The target is the arginine repressor from Chlorobaculum parvum.

Target sequence: MNKALRQKKIRELVENNDVSGQQELLGMLEKEGFSVAQPTLSRDFAEMGIVRNRTADGGYRLSVPEEPQEDILRGLVGMEVLSITANETSIIINTLPGRAHGVGSFLDRINSPEILGTIAGDDTVLVIPATIRKISSVKSYIQKILSQP

Starting nanobody, numbered sequentially rather than by an antibody scheme: QVQLQESGGGLVQPGSSLRLSCAASGFTFKDYSMHWVRQAPGKGPEWVSIISEKGNKKNYATSVKGRFSISRDNPSKTLYLQMNSLRPEDSAVYYCARVAYGGGGRGRRGRDKIYRGQGTQVTVSS

Every structure and outcome here is a computed prediction, and none has been confirmed by experiment.

## Trial 1: Val99Leu

The binder's Val99, in CDR3, rests against target Leu76. With Val99Leu built in, the target is predicted to find the nanobody a looser partner. No reliable pose emerges, though the larger side chain may crowd this spot. The starting design remains the current lead.

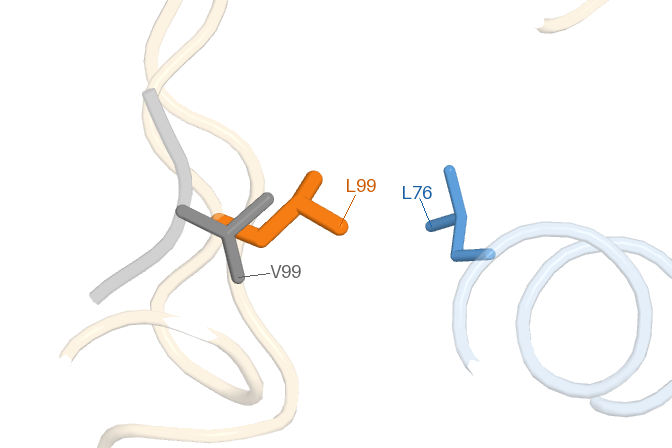
Val99Leu beside target Leu76, with the old side chain gray, the new one orange and target residues blue. Only one of the repeated predictions is pictured each time, with dashes for its possible hydrogen bonds; the description keeps to bonds found in a majority of the models.

## Trial 2: Lys57Val, Val99Leu, Asp112Ser

In CDR2, Lys57 lies against target Leu96. In CDR3, Val99 meets target Leu76, while Asp112 grazes target Glu67, Pro68 and Leu73. Modeling suggests that these swaps together loosen binding versus the current lead. The pose is uncertain, and although Val99Leu is unfavorable alone, the blame cannot be divided from this trial.

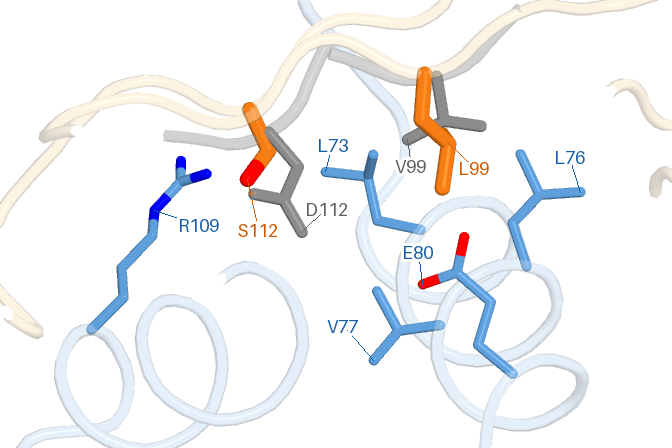
Asp112Ser and Val99Leu, with the old binder overlaid on the new pose, near target Leu73, Leu76 and Glu80.

## Trial 3: Lys58Thr

Lys58 in CDR2 has no consistent target contact. With Lys58Thr, predicted binding holds about steady, and the current lead stays. The threonine cannot be placed reliably, but the result fits a side chain outside the interface.

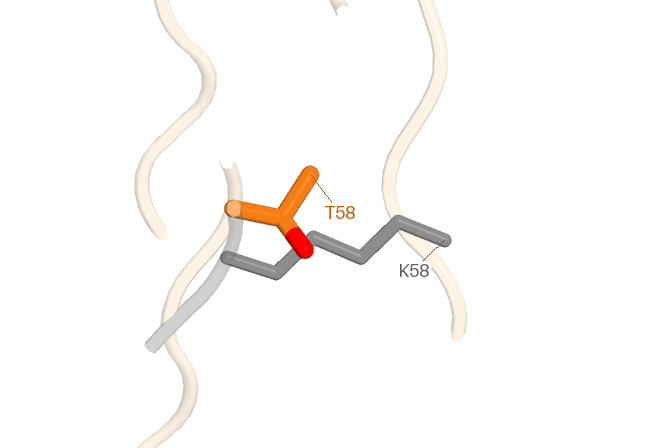
Lys58Thr, with no target residue close enough to draw.

## Trial 4: Asp112Ser

Here only the binder's Asp112 changes, at the fringe of target Glu67, Pro68 and Leu73. The computed outcome of Asp112Ser is a less stable complex. There is no dependable pose to explain why, but simply removing the charge does not appear to help.

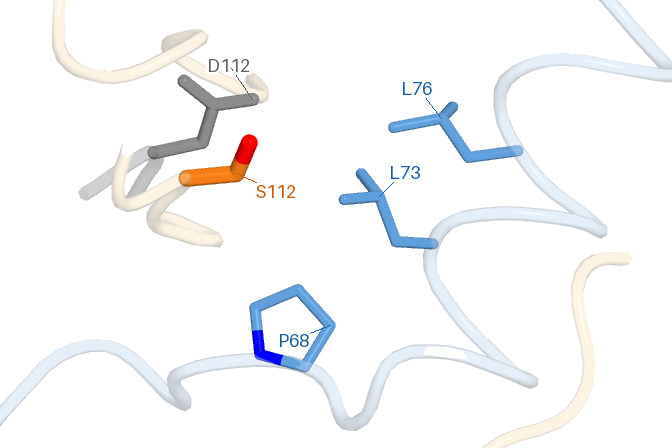
Asp112Ser near target Pro68, Leu73 and Leu76.

## Trial 5: Asn59Leu

Asn59 in CDR2 hydrogen-bonds to the backbone of target Met79 and Val81. Asn59Leu is expected to make a looser partner than the current lead. Its new contacts are unclear, but a leucine side chain cannot form hydrogen bonds, which is the likely cost.

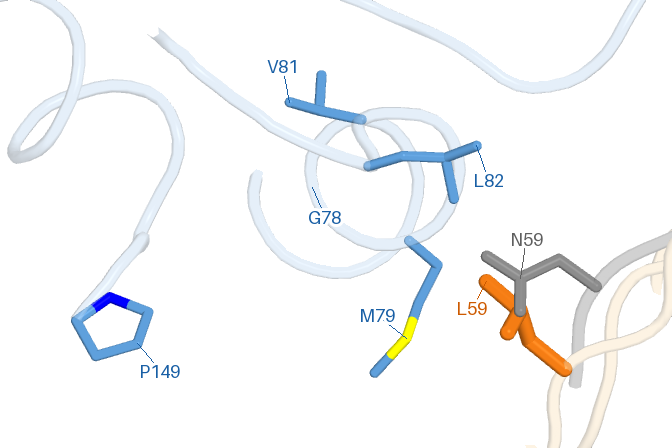
Asn59Leu near target Gly78, Met79, Val81 and Leu82.

## Trial 6: Ile114Val

Ile114 in CDR3 sits against target Pro68. The model suggests that Ile114Val leaves binding much the same, so isoleucine stays. The pose is unresolved, but the carbon that valine lacks probably contributes little.

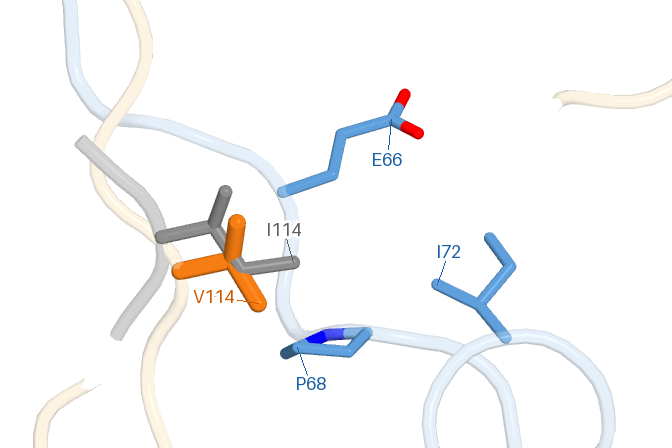
Ile114Val near target Glu66, Pro68 and Ile72.

## Trial 7: Tyr101Gln

Tyr101 in CDR3 contacts target Leu76, Glu80 and Arg99, and hydrogen-bonds to that glutamate. With Tyr101Gln, predicted binding deteriorates versus the current lead. No trustworthy pose results. Glutamine can still hydrogen-bond, so the missing ingredient may be the ring's breadth and reach.

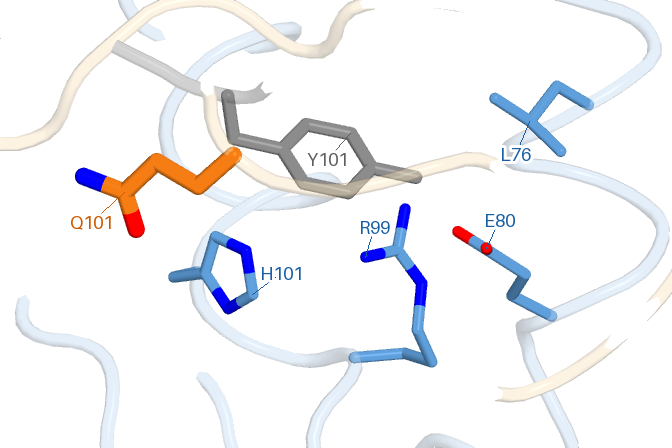
Tyr101Gln near target Leu76, Glu80, Arg99 and His101.

## Trial 8: Asp112Pro

The binder's Asp112, which only brushes target Glu67, Pro68 and Leu73, now becomes proline. Asp112Pro is predicted to stabilize the complex, and this design becomes the current lead.

Pro112 nestles against target Pro68 and Leu73. Elsewhere, binder Tyr101 stops packing against target Glu80, and binder Arg116 loses its salt bridge to target Glu66. Since serine also removes the charge yet fares worse, the gain probably comes from proline's nonpolar ring suiting this hydrophobic patch, or from its stiffening of the loop.

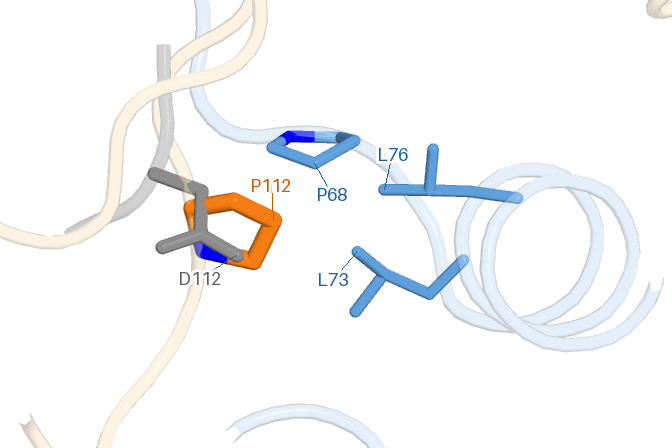
Asp112Pro near target Pro68, Leu73 and Leu76.

## Trial 9: Tyr101Asn

In the current lead, Tyr101 leans on target Arg99. Put in Tyr101Asn, and the target is predicted to hold the nanobody more loosely.

Asn101 and the backbone of binder Ala100 both hydrogen-bond to target Arg99. However, binder Trp47 loses its packing against target Ile72, and binder Asn59 loses its bond to target Val81. As with glutamine, a small amide seems a poor substitute for the aromatic ring.

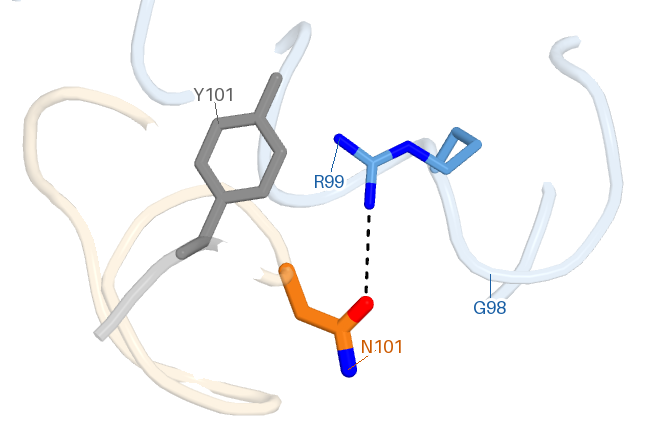
Tyr101Asn, with the old binder overlaid on the new pose, near target Gly98 and Arg99.

## Trial 10: Gly107Arg

Gly107 in CDR3 makes no lasting contact with the target. The modeled complex suggests that Gly107Arg hardly changes binding, so the current lead stands.

Arg107 lies against target His101 and hydrogen-bonds to it through its own backbone. The binder's N-terminus also gains contacts, while its Ser52 and Ile114 leave target Pro97 and Pro68, respectively. Gains and losses may cancel.

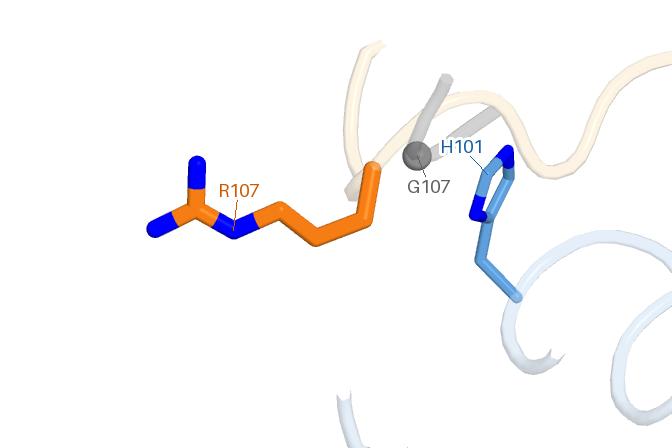
Gly107Arg beside target His101.

## Trial 11: Gly107Tyr

The same unengaged glycine now gets an aromatic side chain. With Gly107Tyr, computed binding stays about level with the current lead, and glycine is kept.

Tyr107 covers target Arg99, Gly102 and Ser105 and hydrogen-bonds to target Arg109, while binder Ser52 again leaves target Pro97. The extra contacts bring no clear benefit, perhaps because fitting either large residue here costs the loop something.

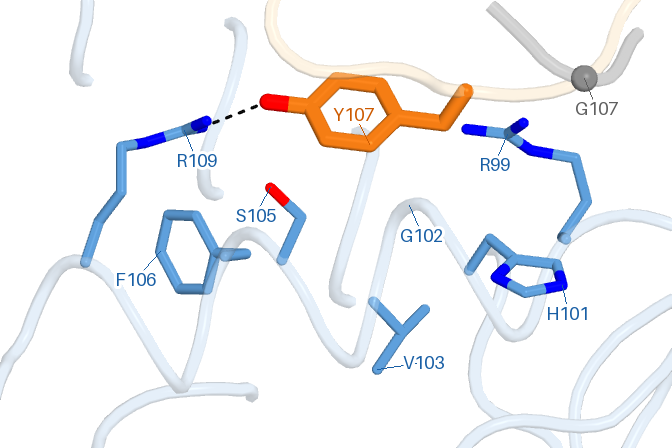
Gly107Tyr, with the old binder overlaid on the new pose, near target Arg99, Gly102, Ser105 and Arg109.

## Trial 12: Gly110Glu

Gly110, also in CDR3, has no regular partner on the target. The predicted outcome of Gly110Glu is a more stable complex, and it joins Asp112Pro in the current lead.

Glu110 has no regular partner either, so contacts do not explain the gain. It might restrict the loop's flexibility, or offset the positive charge of an arginine-rich loop that faces target arginines.

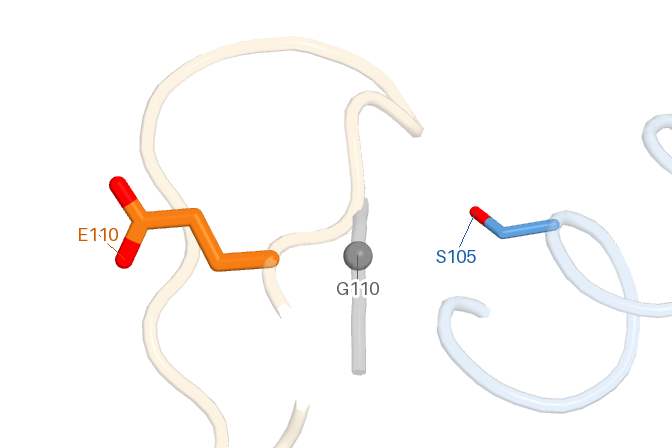
Gly110Glu near target Ser105.

## Trial 13: Lys57Val

Lys57 in CDR2 now lies across target Leu82 and Pro97. Introduced alone, Lys57Val is expected to give the target a looser partner.

Val57 keeps both contacts and adds target Leu96, but binder Asn59 loses its bond to target Val81 and binder Ile114 leaves target Pro68. Valine suits the nonpolar surface locally, so the cost may lie in a shift of the wider interface.

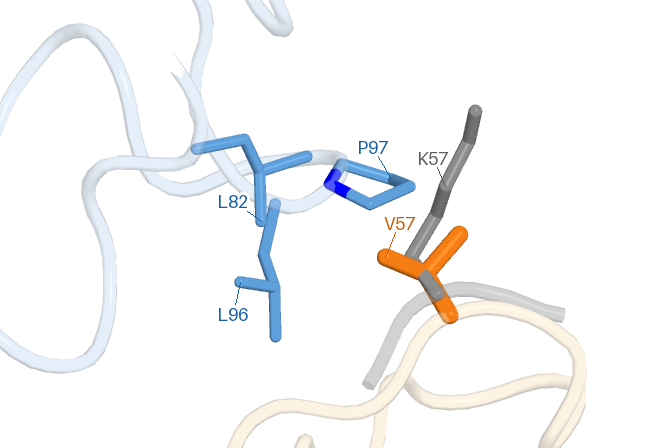
Lys57Val near target Leu82, Leu96 and Pro97.

## Trial 14: Lys57Val, Glu110Gly, Pro112Ser

Binder Lys57 touches target Leu82 and Pro97, binder Glu110 has no fixed contact, and binder Pro112 meets target Pro68 and Leu73. The modeled complex suggests that the three swaps loosen binding versus the current lead.

Val57 contacts target Leu96 and Pro97, Gly110 skims target Arg109, and Ser112 retains only target Leu73. Binder Arg111 also loses its hydrogen bond to the backbone of target Pro68. Removing two earlier favorable swaps is a plausible cause, though their shares cannot be separated from that of Lys57Val.

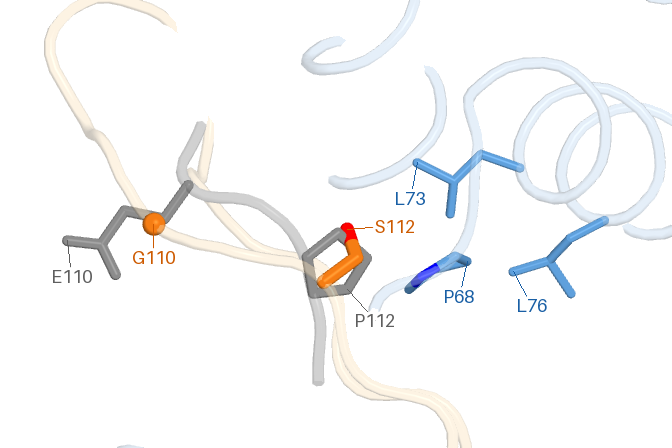
Pro112Ser and Glu110Gly with target Pro68, Leu73 and Leu76.

## Trial 15: Ile50Trp, Arg109Trp, Lys113Tyr

Ile50 in CDR2 presses against target Met79 and Leu96. In CDR3, Arg109 currently has no stable contact, and Lys113 just reaches target Glu47 and Met48. With all three swaps, predicted binding deteriorates sharply versus the current lead.

The model settles on no convincing pose. Tryptophan may be too bulky for the space Ile50 fills, but none of these swaps is tested alone.

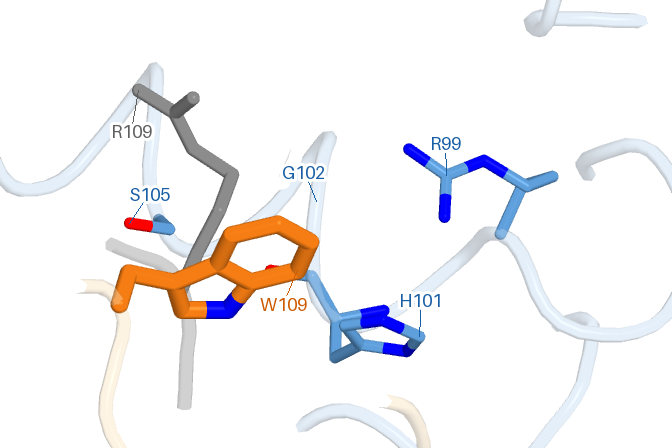
Arg109Trp, with the old binder overlaid on the new pose, near target Arg99, His101, Gly102 and Ser105.

## Trial 16: Glu53Asp, Lys57Val, Gly102Pro

In CDR2, Glu53 grazes target Pro97, and Lys57 rests on target Leu82 and Pro97. Gly102 in CDR3 has no persistent contact. Together, the swaps are computed to stabilize the complex, and all three enter the current lead.

Asp53 still only grazes target Pro97, Val57 sits on target Leu96 and Pro97, and Pro102 finds no steady partner. Its neighbor Tyr101 trades target Glu80 and Arg99 for target His101. Proline may be reshaping CDR3, but no swap can take sole credit. Because Lys57Val is unfavorable alone, one or both of its companions probably outweigh or alter its effect.

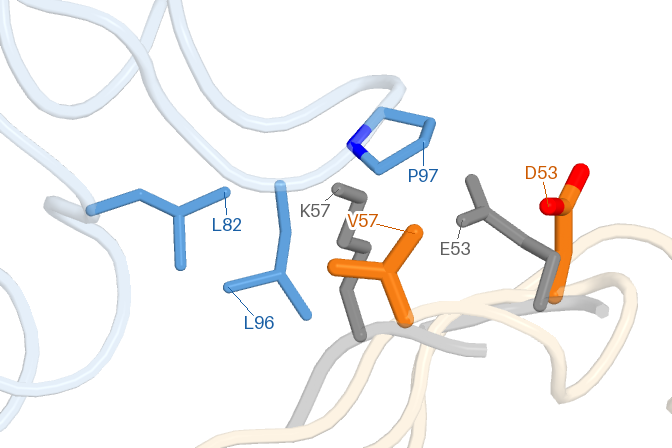
Lys57Val and Glu53Asp near target Leu82, Leu96 and Pro97.

## Trial 17: Gly105Asn

Gly105 in CDR3 hydrogen-bonds through its backbone to target His101. With Gly105Asn, the target is predicted to find an essentially unchanged partner, and the swap is not kept.

Asn105 makes the same bond, which needs no particular side chain. Changes elsewhere may balance out: for example, binder Ser33 gains a hydrogen bond to target Arg99, while binder Arg108 loses its salt bridge to target Asp108.

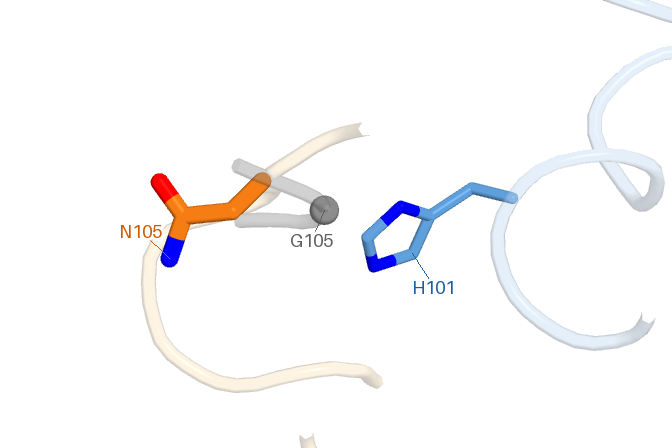
Gly105Asn beside target His101.

## The final design

The best design comes from trial 16 and carries Glu53Asp, Lys57Val, Gly102Pro, Gly110Glu and Asp112Pro. Its predicted binding is far better than that of the start, with moderate confidence in the modeled interface.

Final sequence: QVQLQESGGGLVQPGSSLRLSCAASGFTFKDYSMHWVRQAPGKGPEWVSIISDKGNVKNYATSVKGRFSISRDNPSKTLYLQMNSLRPEDSAVYYCARVAYPGGGRGRRERPKIYRGQGTQVTVSS

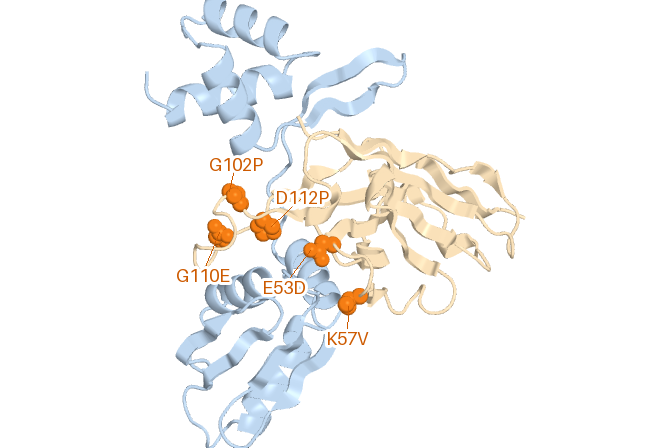
The whole final complex, with the target pale blue, the binder pale orange and side chains that differ from the start as orange spheres.

## What this target wants

The predictions favor nonpolar coverage of the target's Ile72, Leu76 and Met79, supplied mainly by binder Pro45, Trp47, Ile50 and Val99. They also favor proline at binder position 112, beside target Leu73, an aromatic ring at binder position 101, and a hydrogen-bonding side chain at binder position 59 for the backbone of target Met79.

Glutamate is preferred to glycine at binder position 110, and in the final model it hydrogen-bonds to target His101. Around it, binder Arg108, Arg111 and Lys113 pair with target Asp108, Glu70 and Glu67, respectively, though none is tested singly. Binder Val57 is favored only in the company of Asp53 and Pro102.

On the binder, the predictions argue against leucine at 59 or 99, amides at 101, serine at 112, and bulky aromatics placed together at 50, 109 and 113. The swaps tried at 58, 105, 107 and 114 make little predicted difference, even when they add contacts.